The target is the bacterial bleomycin resistance protein.

Target sequence: MTETFTAVPILRIFDEATALAFYRDFLGFVIDWRHQTGDQGPVYLQISRNGMRLHLTGHHGDCTPGSTVFVAATGLAAYHADLTAKDYPFNRPGLEPAPWGGMVMEVTDPFANRLRFWEEETQK

Starting nanobody, numbered sequentially along the chain: DVQLQESGGGLVQAGGSLRLSCAASGSILSFFLLGWWRQAPGKEREFVARINNEGDIELADSVKGRFTISIDSAENTLALQMNRLKPEDTAVYYCFAQDFAEYWGQGTQVTVSS

Structure prediction before any mutation:
């Protein structure tokens, strides 16, 4: 028998509209679901893209801002090109060689959270 | 504790219709996301349709215009209306529900004969 664990990073957000402009409209995540305690409470969302799942929380007790998520990726150059072609007014991510090999694209959200996409070196 | 039970599967001729239902042991409206996935023999389970707690509906391209997903709150069920069925729609159809955890039904067989 084998235990199965799936981790879902939780990132702190402070404004839903600002978060969705970055994650949905810029990065291309879809909103899986949205939960809000009462009509005016903090929001909590699940978003996903290509098998990557994240939670975005407006609850101050869930986590602090400024977290970094390491994302193993394939097709990173194409994704970088897609993002570069968009008219997002802030944060133009570069695609750089990593010191440990492969390529890295780091994007920073409006709340100082970071997604660090890394693609392993292509075959020798 | 959470149990999902599909019904409405069966054998149907191409061009025909079927309506699948999924009953939940608790309130169907308590979930954040509801949906249908399907698996044909020898293939991976694939997305068919979903509806979230904001009322957003998403359908796989292969079923757009033919399938409709809905919630029947009076009957406490999730439904999938499948019209203009094709042999390639033959699969086991699974009800899917999610709150913070994911729940799957046991599946119901849909077979579309040519």

All structures and binding outcomes here are computer predictions, not measurements.

The first trial makes the swap D99W in the binder's CDR3 loop, and predicted affinity decreases. The original aspartate only grazes the target's W33. With tryptophan in its place, the model cannot settle on a binding position, so the contacts leave the loss unexplained. The starting design remains the baseline.

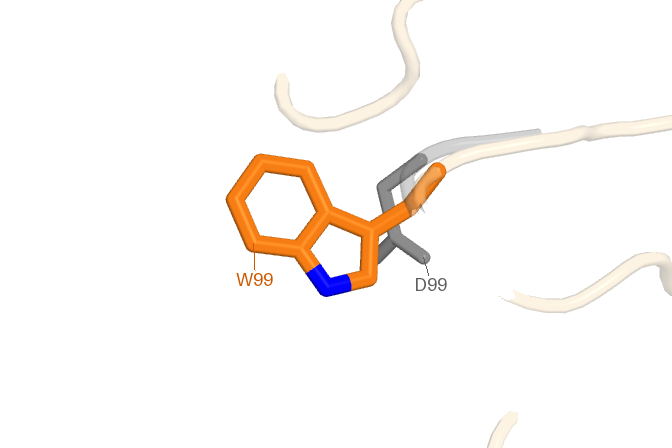
D99W, with the old side chain in gray and the new one in orange; target residues are blue in these close-ups, though none is near enough to appear here. Only one of the repeated predictions is pictured each time, with dashes for its possible hydrogen bonds; a bond that most other predictions lack is treated as absent in the text.

Trial 2 pairs a CDR1 swap with one in CDR3, F32I/E102I, and the modelled interaction gets weaker. In the baseline, the binder's F32 rests against the target's W33 and H35, while E102 forms a salt bridge with the target's R53. Isoleucine offers neither a flat ring nor a charge, and the variant has no reliable placement. Either loss could be responsible.

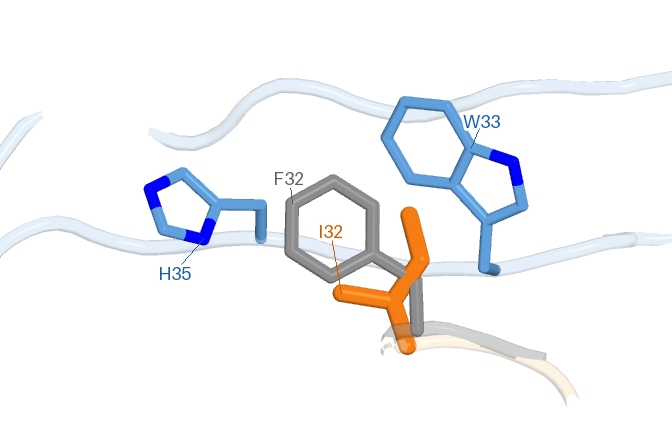
F32I, overlaid on the baseline pose beside target W33 and H35.

With F32Y/R50G/E54D, trial 3 gives a poorer predicted binder. In CDR2, R50 normally pairs with the target's acidic D32, and E54 lies against the target's R34. The swaps remove the arginine side chain, shorten the acid and add a hydroxyl to the ring at binder position 32. No clear complex emerges, and the effects cannot be separated.

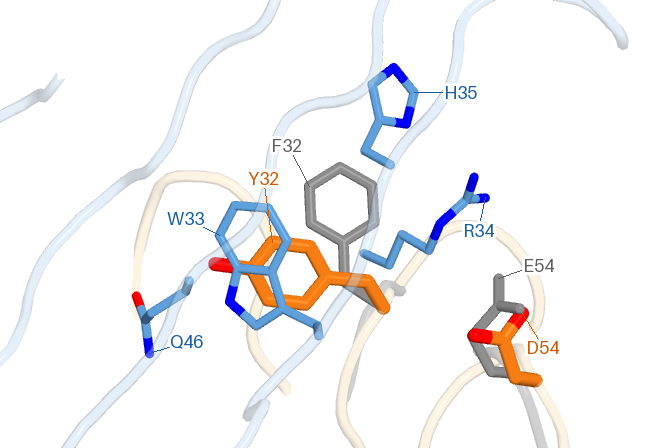
F32Y and E54D on the baseline pose, with target W33, R34, H35 and Q46.

Trial 4 tests E102Q alone, and the design is less likely to bind, by the model. Glutamine is about the size of glutamate but neutral, so it cannot keep the salt bridge to the target's R53. The binding position becomes uncertain, suggesting that this baseline needs a negative charge near that arginine.

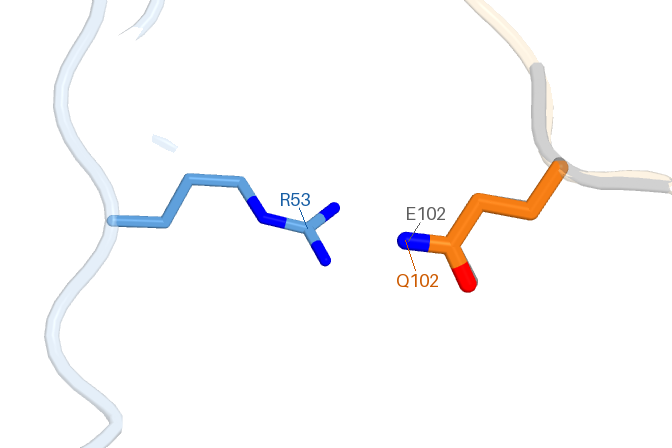
E102Q, superimposed on the baseline next to target R53.

In trial 5, F100W leaves predicted affinity about the same. The CDR3 phenylalanine touches the target's W33 and Y44, whereas the larger tryptophan keeps only Y44. Elsewhere, the binder's R50 settles more closely against the target's D32. These shifts may offset each other, and the swap is not kept.

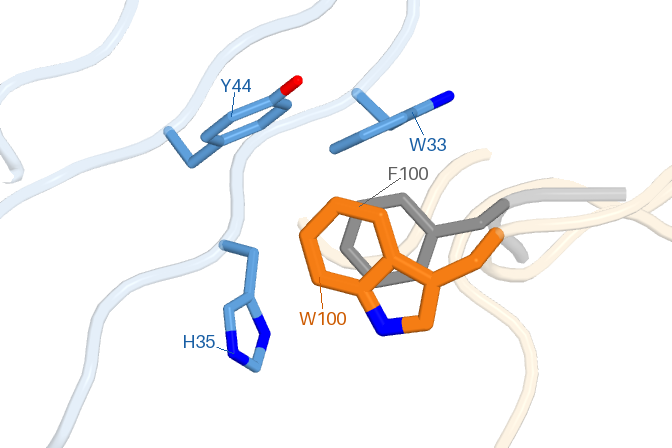
F100W among target W33, H35 and Y44.

Trial 6 brings L33M/N53G/E54H, which weakens the modelled interaction. Beforehand, the binder's L33 leans on the target's W33, while its N53 hydrogen-bonds to the backbone of the target's R34 and its E54 touches the same arginine. Afterward, the model has no dependable pose. Glycine may loosen CDR2, but the other swaps could matter just as much.

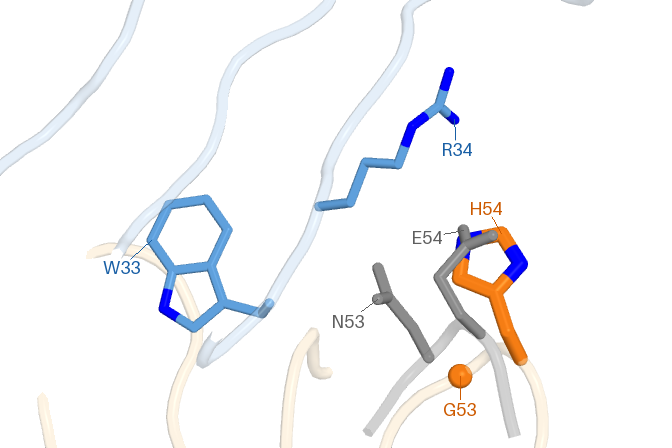
N53G and E54H, overlaid on the baseline near target W33 and R34.

Predicted affinity falls with E102P in trial 7. Proline gives up the charge that pairs with the target's R53 and also restricts the binder's backbone. The variant is not placed with confidence, and lost charge is a plausible cause, since glutamine also lowers predicted affinity here.

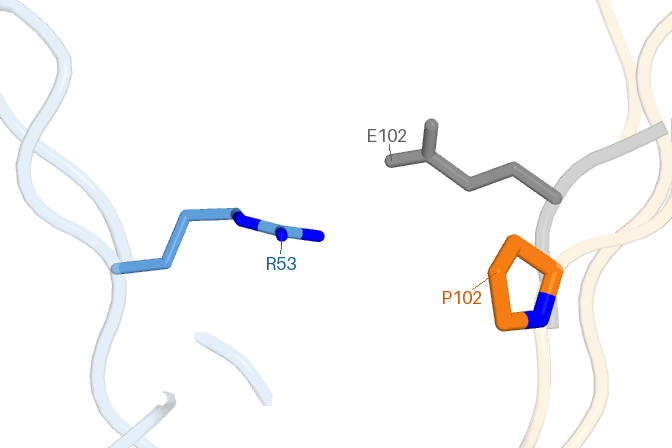
E102P beside target R53.

Trial 8, E102Y, also makes a poorer predicted binder. An aromatic ring can stack against arginine, yet no convincing arrangement replaces the salt bridge to the target's R53. Neutral side chains of very different shapes have now fared alike, which points to charge as the feature this baseline depends on.

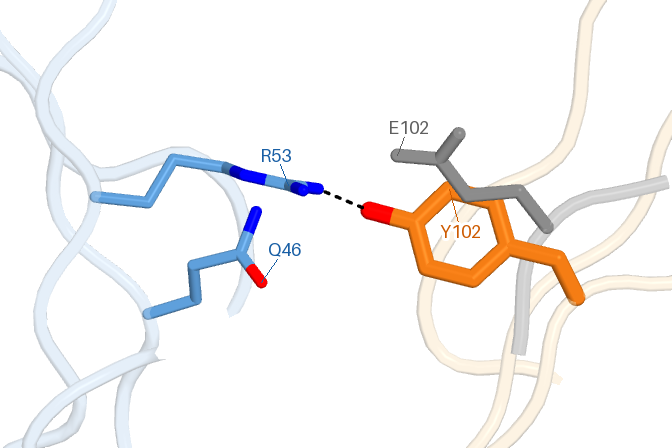
E102Y with target Q46 and R53.

Trial 9 makes the CDR1 swap F31L, and the modelled interaction gets stronger. Neither side chain has a lasting contact with the target. The gains appear in CDR2, where R50 nestles against the target's D32 and N52 forms a hydrogen bond to the backbone of the target's I31. The effect seems indirect, perhaps through how the loops sit. F31L joins the baseline.

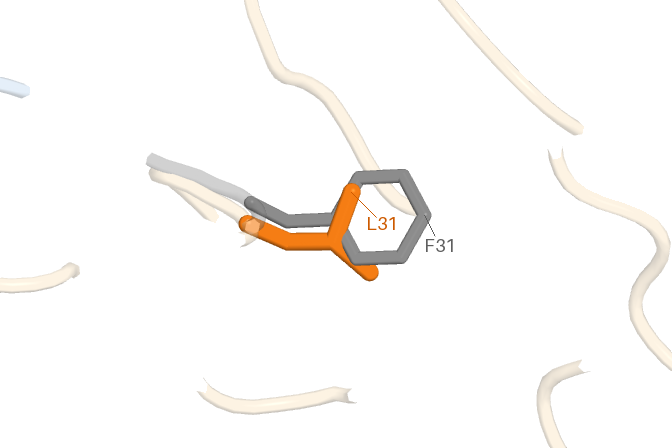
F31L, with no target residue close enough to draw.

For N52Y/E54G/D99E in trial 10, predicted affinity drops sharply. A bulky ring replaces the asparagine that bonds to the target's I31, glycine removes the side chain lying along the target's R34, and the acid skimming the target's W33 grows longer. The model finds no trustworthy pose, and no single swap can take the blame.

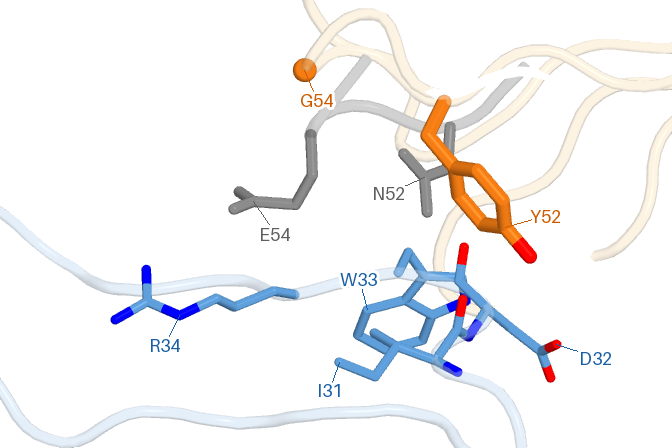
N52Y and E54G on the baseline pose, along target I31, D32, W33 and R34.

Trial 11 rewrites part of CDR3 with Q98D/D99W/F100W, and predicted affinity increases. Where Q98 hydrogen-bonds to the target's W33, D98 keeps that bond, adds another to Q46 and forms a salt bridge with R53. W99 lies against the target's W33 and H35, far more contact than the aspartate had. W100 retains the target's W33 and Y44 and also reaches H55.

On the starting design, D99W alone lowered predicted affinity and F100W alone made little difference. The new acid may drive the gain, or the residues may work together, but this trial cannot tell which. All three swaps enter the baseline.

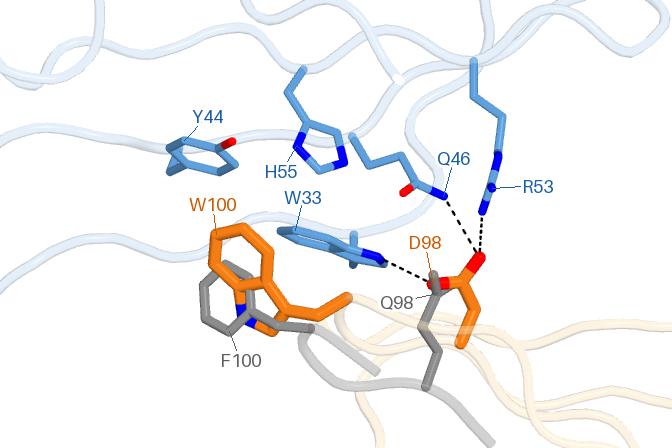
Q98D and F100W with target W33, Y44, Q46, R53 and H55.

With F32G/E102Q, trial 12 yields a far better predicted binder. The binder's F32 had rested on the target's W33, whereas glycine only brushes that residue and D32. Meanwhile, the binder's N53 comes into contact with W33, so removing the ring may let CDR2 sit closer. Q102 still touches the target's R53, without the salt bridge.

E102Q was unfavorable in trial 4, but D98 now offers R53 a negative partner, which probably makes the charge at 102 dispensable. Neither swap is isolated on this baseline, and both are carried forward.

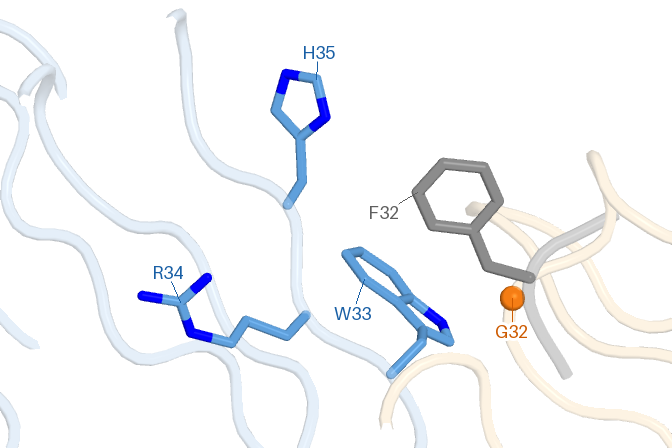
F32G beside target W33, R34 and H35.

Trial 13 is N52D, and the modelled interaction gets much weaker. The binder's asparagine hydrogen-bonds to the backbone of the target's I31, while aspartate makes only glancing contact with I31 and D32. Despite its similar shape, aspartate lacks the amide's hydrogen-bond donor, and it puts a negative charge near the target's D32. Both probably hurt.

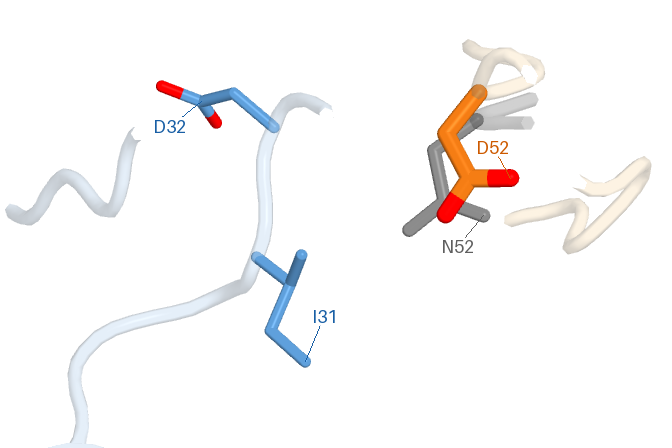
N52D next to target I31 and D32.

After L33F in trial 14, the design is much less likely to bind, by the model. Both leucine and phenylalanine at this CDR1 position touch the target's D32. The difference shows up at the binder's R50, which loses contact with the target's V30 and presses against D32. The larger ring may displace the arginine, though such modest changes do not fully explain the drop.

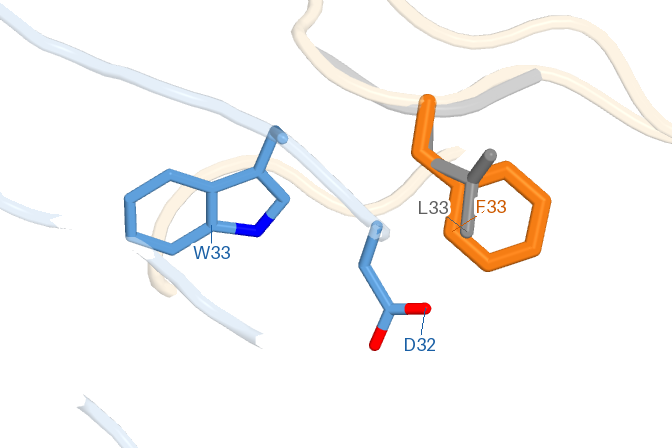
L33F with target D32 and W33.

Trial 15 combines N52S/D98Y, and predicted affinity decreases steeply. Serine may be too short to reach the backbone of the target's I31. Tyrosine puts a large neutral ring where aspartate links the target's W33, Q46 and R53. Either change could account for the model's failure to find a firm pose.

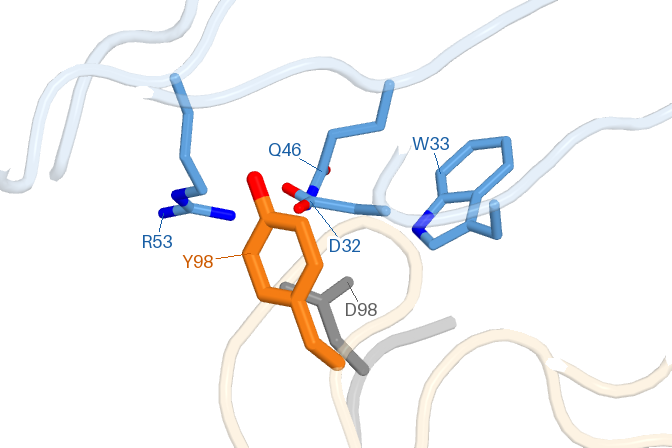
D98Y, overlaid on the baseline among target D32, W33, Q46 and R53.

The modelled interaction is essentially unchanged by W99E in trial 16. Tryptophan's contact with the target's W33 and H35 gives way to a hydrogen bond from glutamate to H35. A polar contact can apparently stand in for the large ring here. The baseline keeps W99.

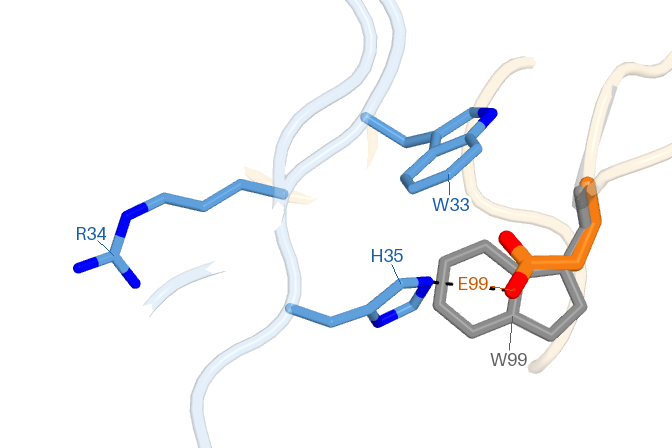
W99E near target W33, R34 and H35.

Trial 17, D98E/W99N/W100F, produces a poorer predicted binder. E98 still engages the target's Q46 and R53 but loses its hold on W33. N99 hydrogen-bonds to the target's H35 and makes a backbone hydrogen bond with W33, and F100 touches the same residues as the tryptophan did. Elsewhere, the binder's R50 parts from the target's V30, and its Q102 from R53. The longer acid may fit less neatly, though the combined swaps leave that uncertain.

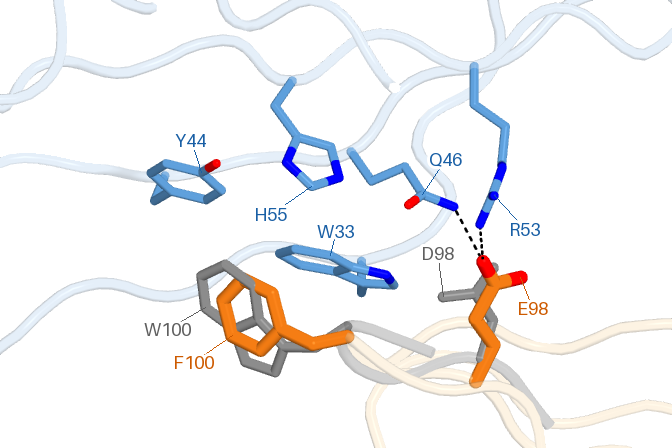
D98E and W100F with target W33, Y44, Q46, R53 and H55.

In trial 18, N52T lowers predicted affinity. Threonine only skims the target's I31 and D32, so the backbone hydrogen bond disappears, and the binder's N53 loses contact with the target's W33. Threonine can donate a hydrogen bond, so reach and geometry seem to matter too. The penalty is smaller than for aspartate, perhaps because threonine is uncharged.

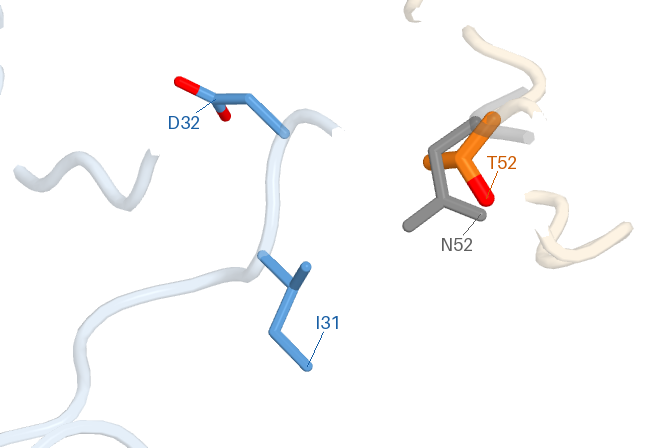
N52T beside target I31 and D32.

Trial 19 applies R50G/D98P, and the modelled interaction becomes far weaker. In the baseline, R50 touches the target's V30, hydrogen-bonds to the I31 backbone and pairs with D32, while D98 engages the target's W33, Q46 and R53. Glycine and proline can reproduce little of this chemistry, and no credible pose remains. The cost of each swap is unknown, and the baseline stands.

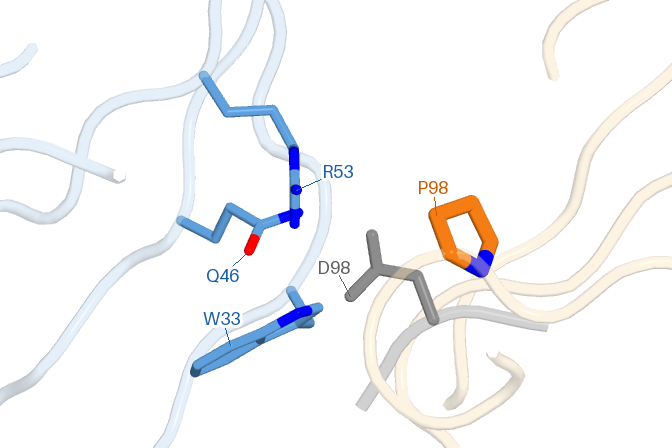
D98P, superimposed on the baseline with target W33, Q46 and R53.

The best design overall comes from trial 12 and carries F31L/F32G/Q98D/D99W/F100W/E102Q. It is a far better predicted binder than the starting nanobody, and its interface is modelled with confidence.

Final sequence: DVQLQESGGGLVQAGGSLRLSCAASGSILSLGLLGWWRQAPGKEREFVARINNEGDIELADSVKGRFTISIDSAENTLALQMNRLKPEDTAVYYCFADWWAQYWGQGTQVTVSS

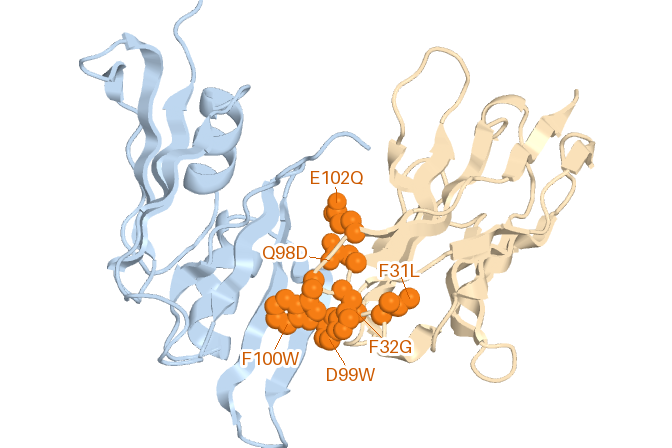
The whole final complex, with the target in pale blue, the binder in pale orange and the side chains that differ from the start as orange spheres.

The predictions favor a binder that covers the target's strands around W33, with charged partners for D32 and R53. In CDR2, that means arginine at 50 to pair with the target's D32, and asparagine at 52 to bond to the I31 backbone. The binder's N53 and E54 continue the contact along the target's R34, although neither is tested alone.

In CDR3, the favored arrangement has a short acid at 98, which ties together the target's W33, Q46 and R53 despite lying near the like-charged D32. An aromatic side chain at 100 covers the target's W33, Y44 and H55. Position 99 is more forgiving in this setting, accepting tryptophan or glutamate beside the target's H35. In CDR1, the model prefers leucine to phenylalanine at both 31 and 33, and it favors glycine at 32 together with glutamine at 102 once D98 is present.

The predictions argue against an acid or a short branched side chain at binder position 52, a bulky ring at 33, and combinations that strip out R50 or D98. They also argue against leaving the target's R53 without a negative partner, whether that comes from position 102 or 98.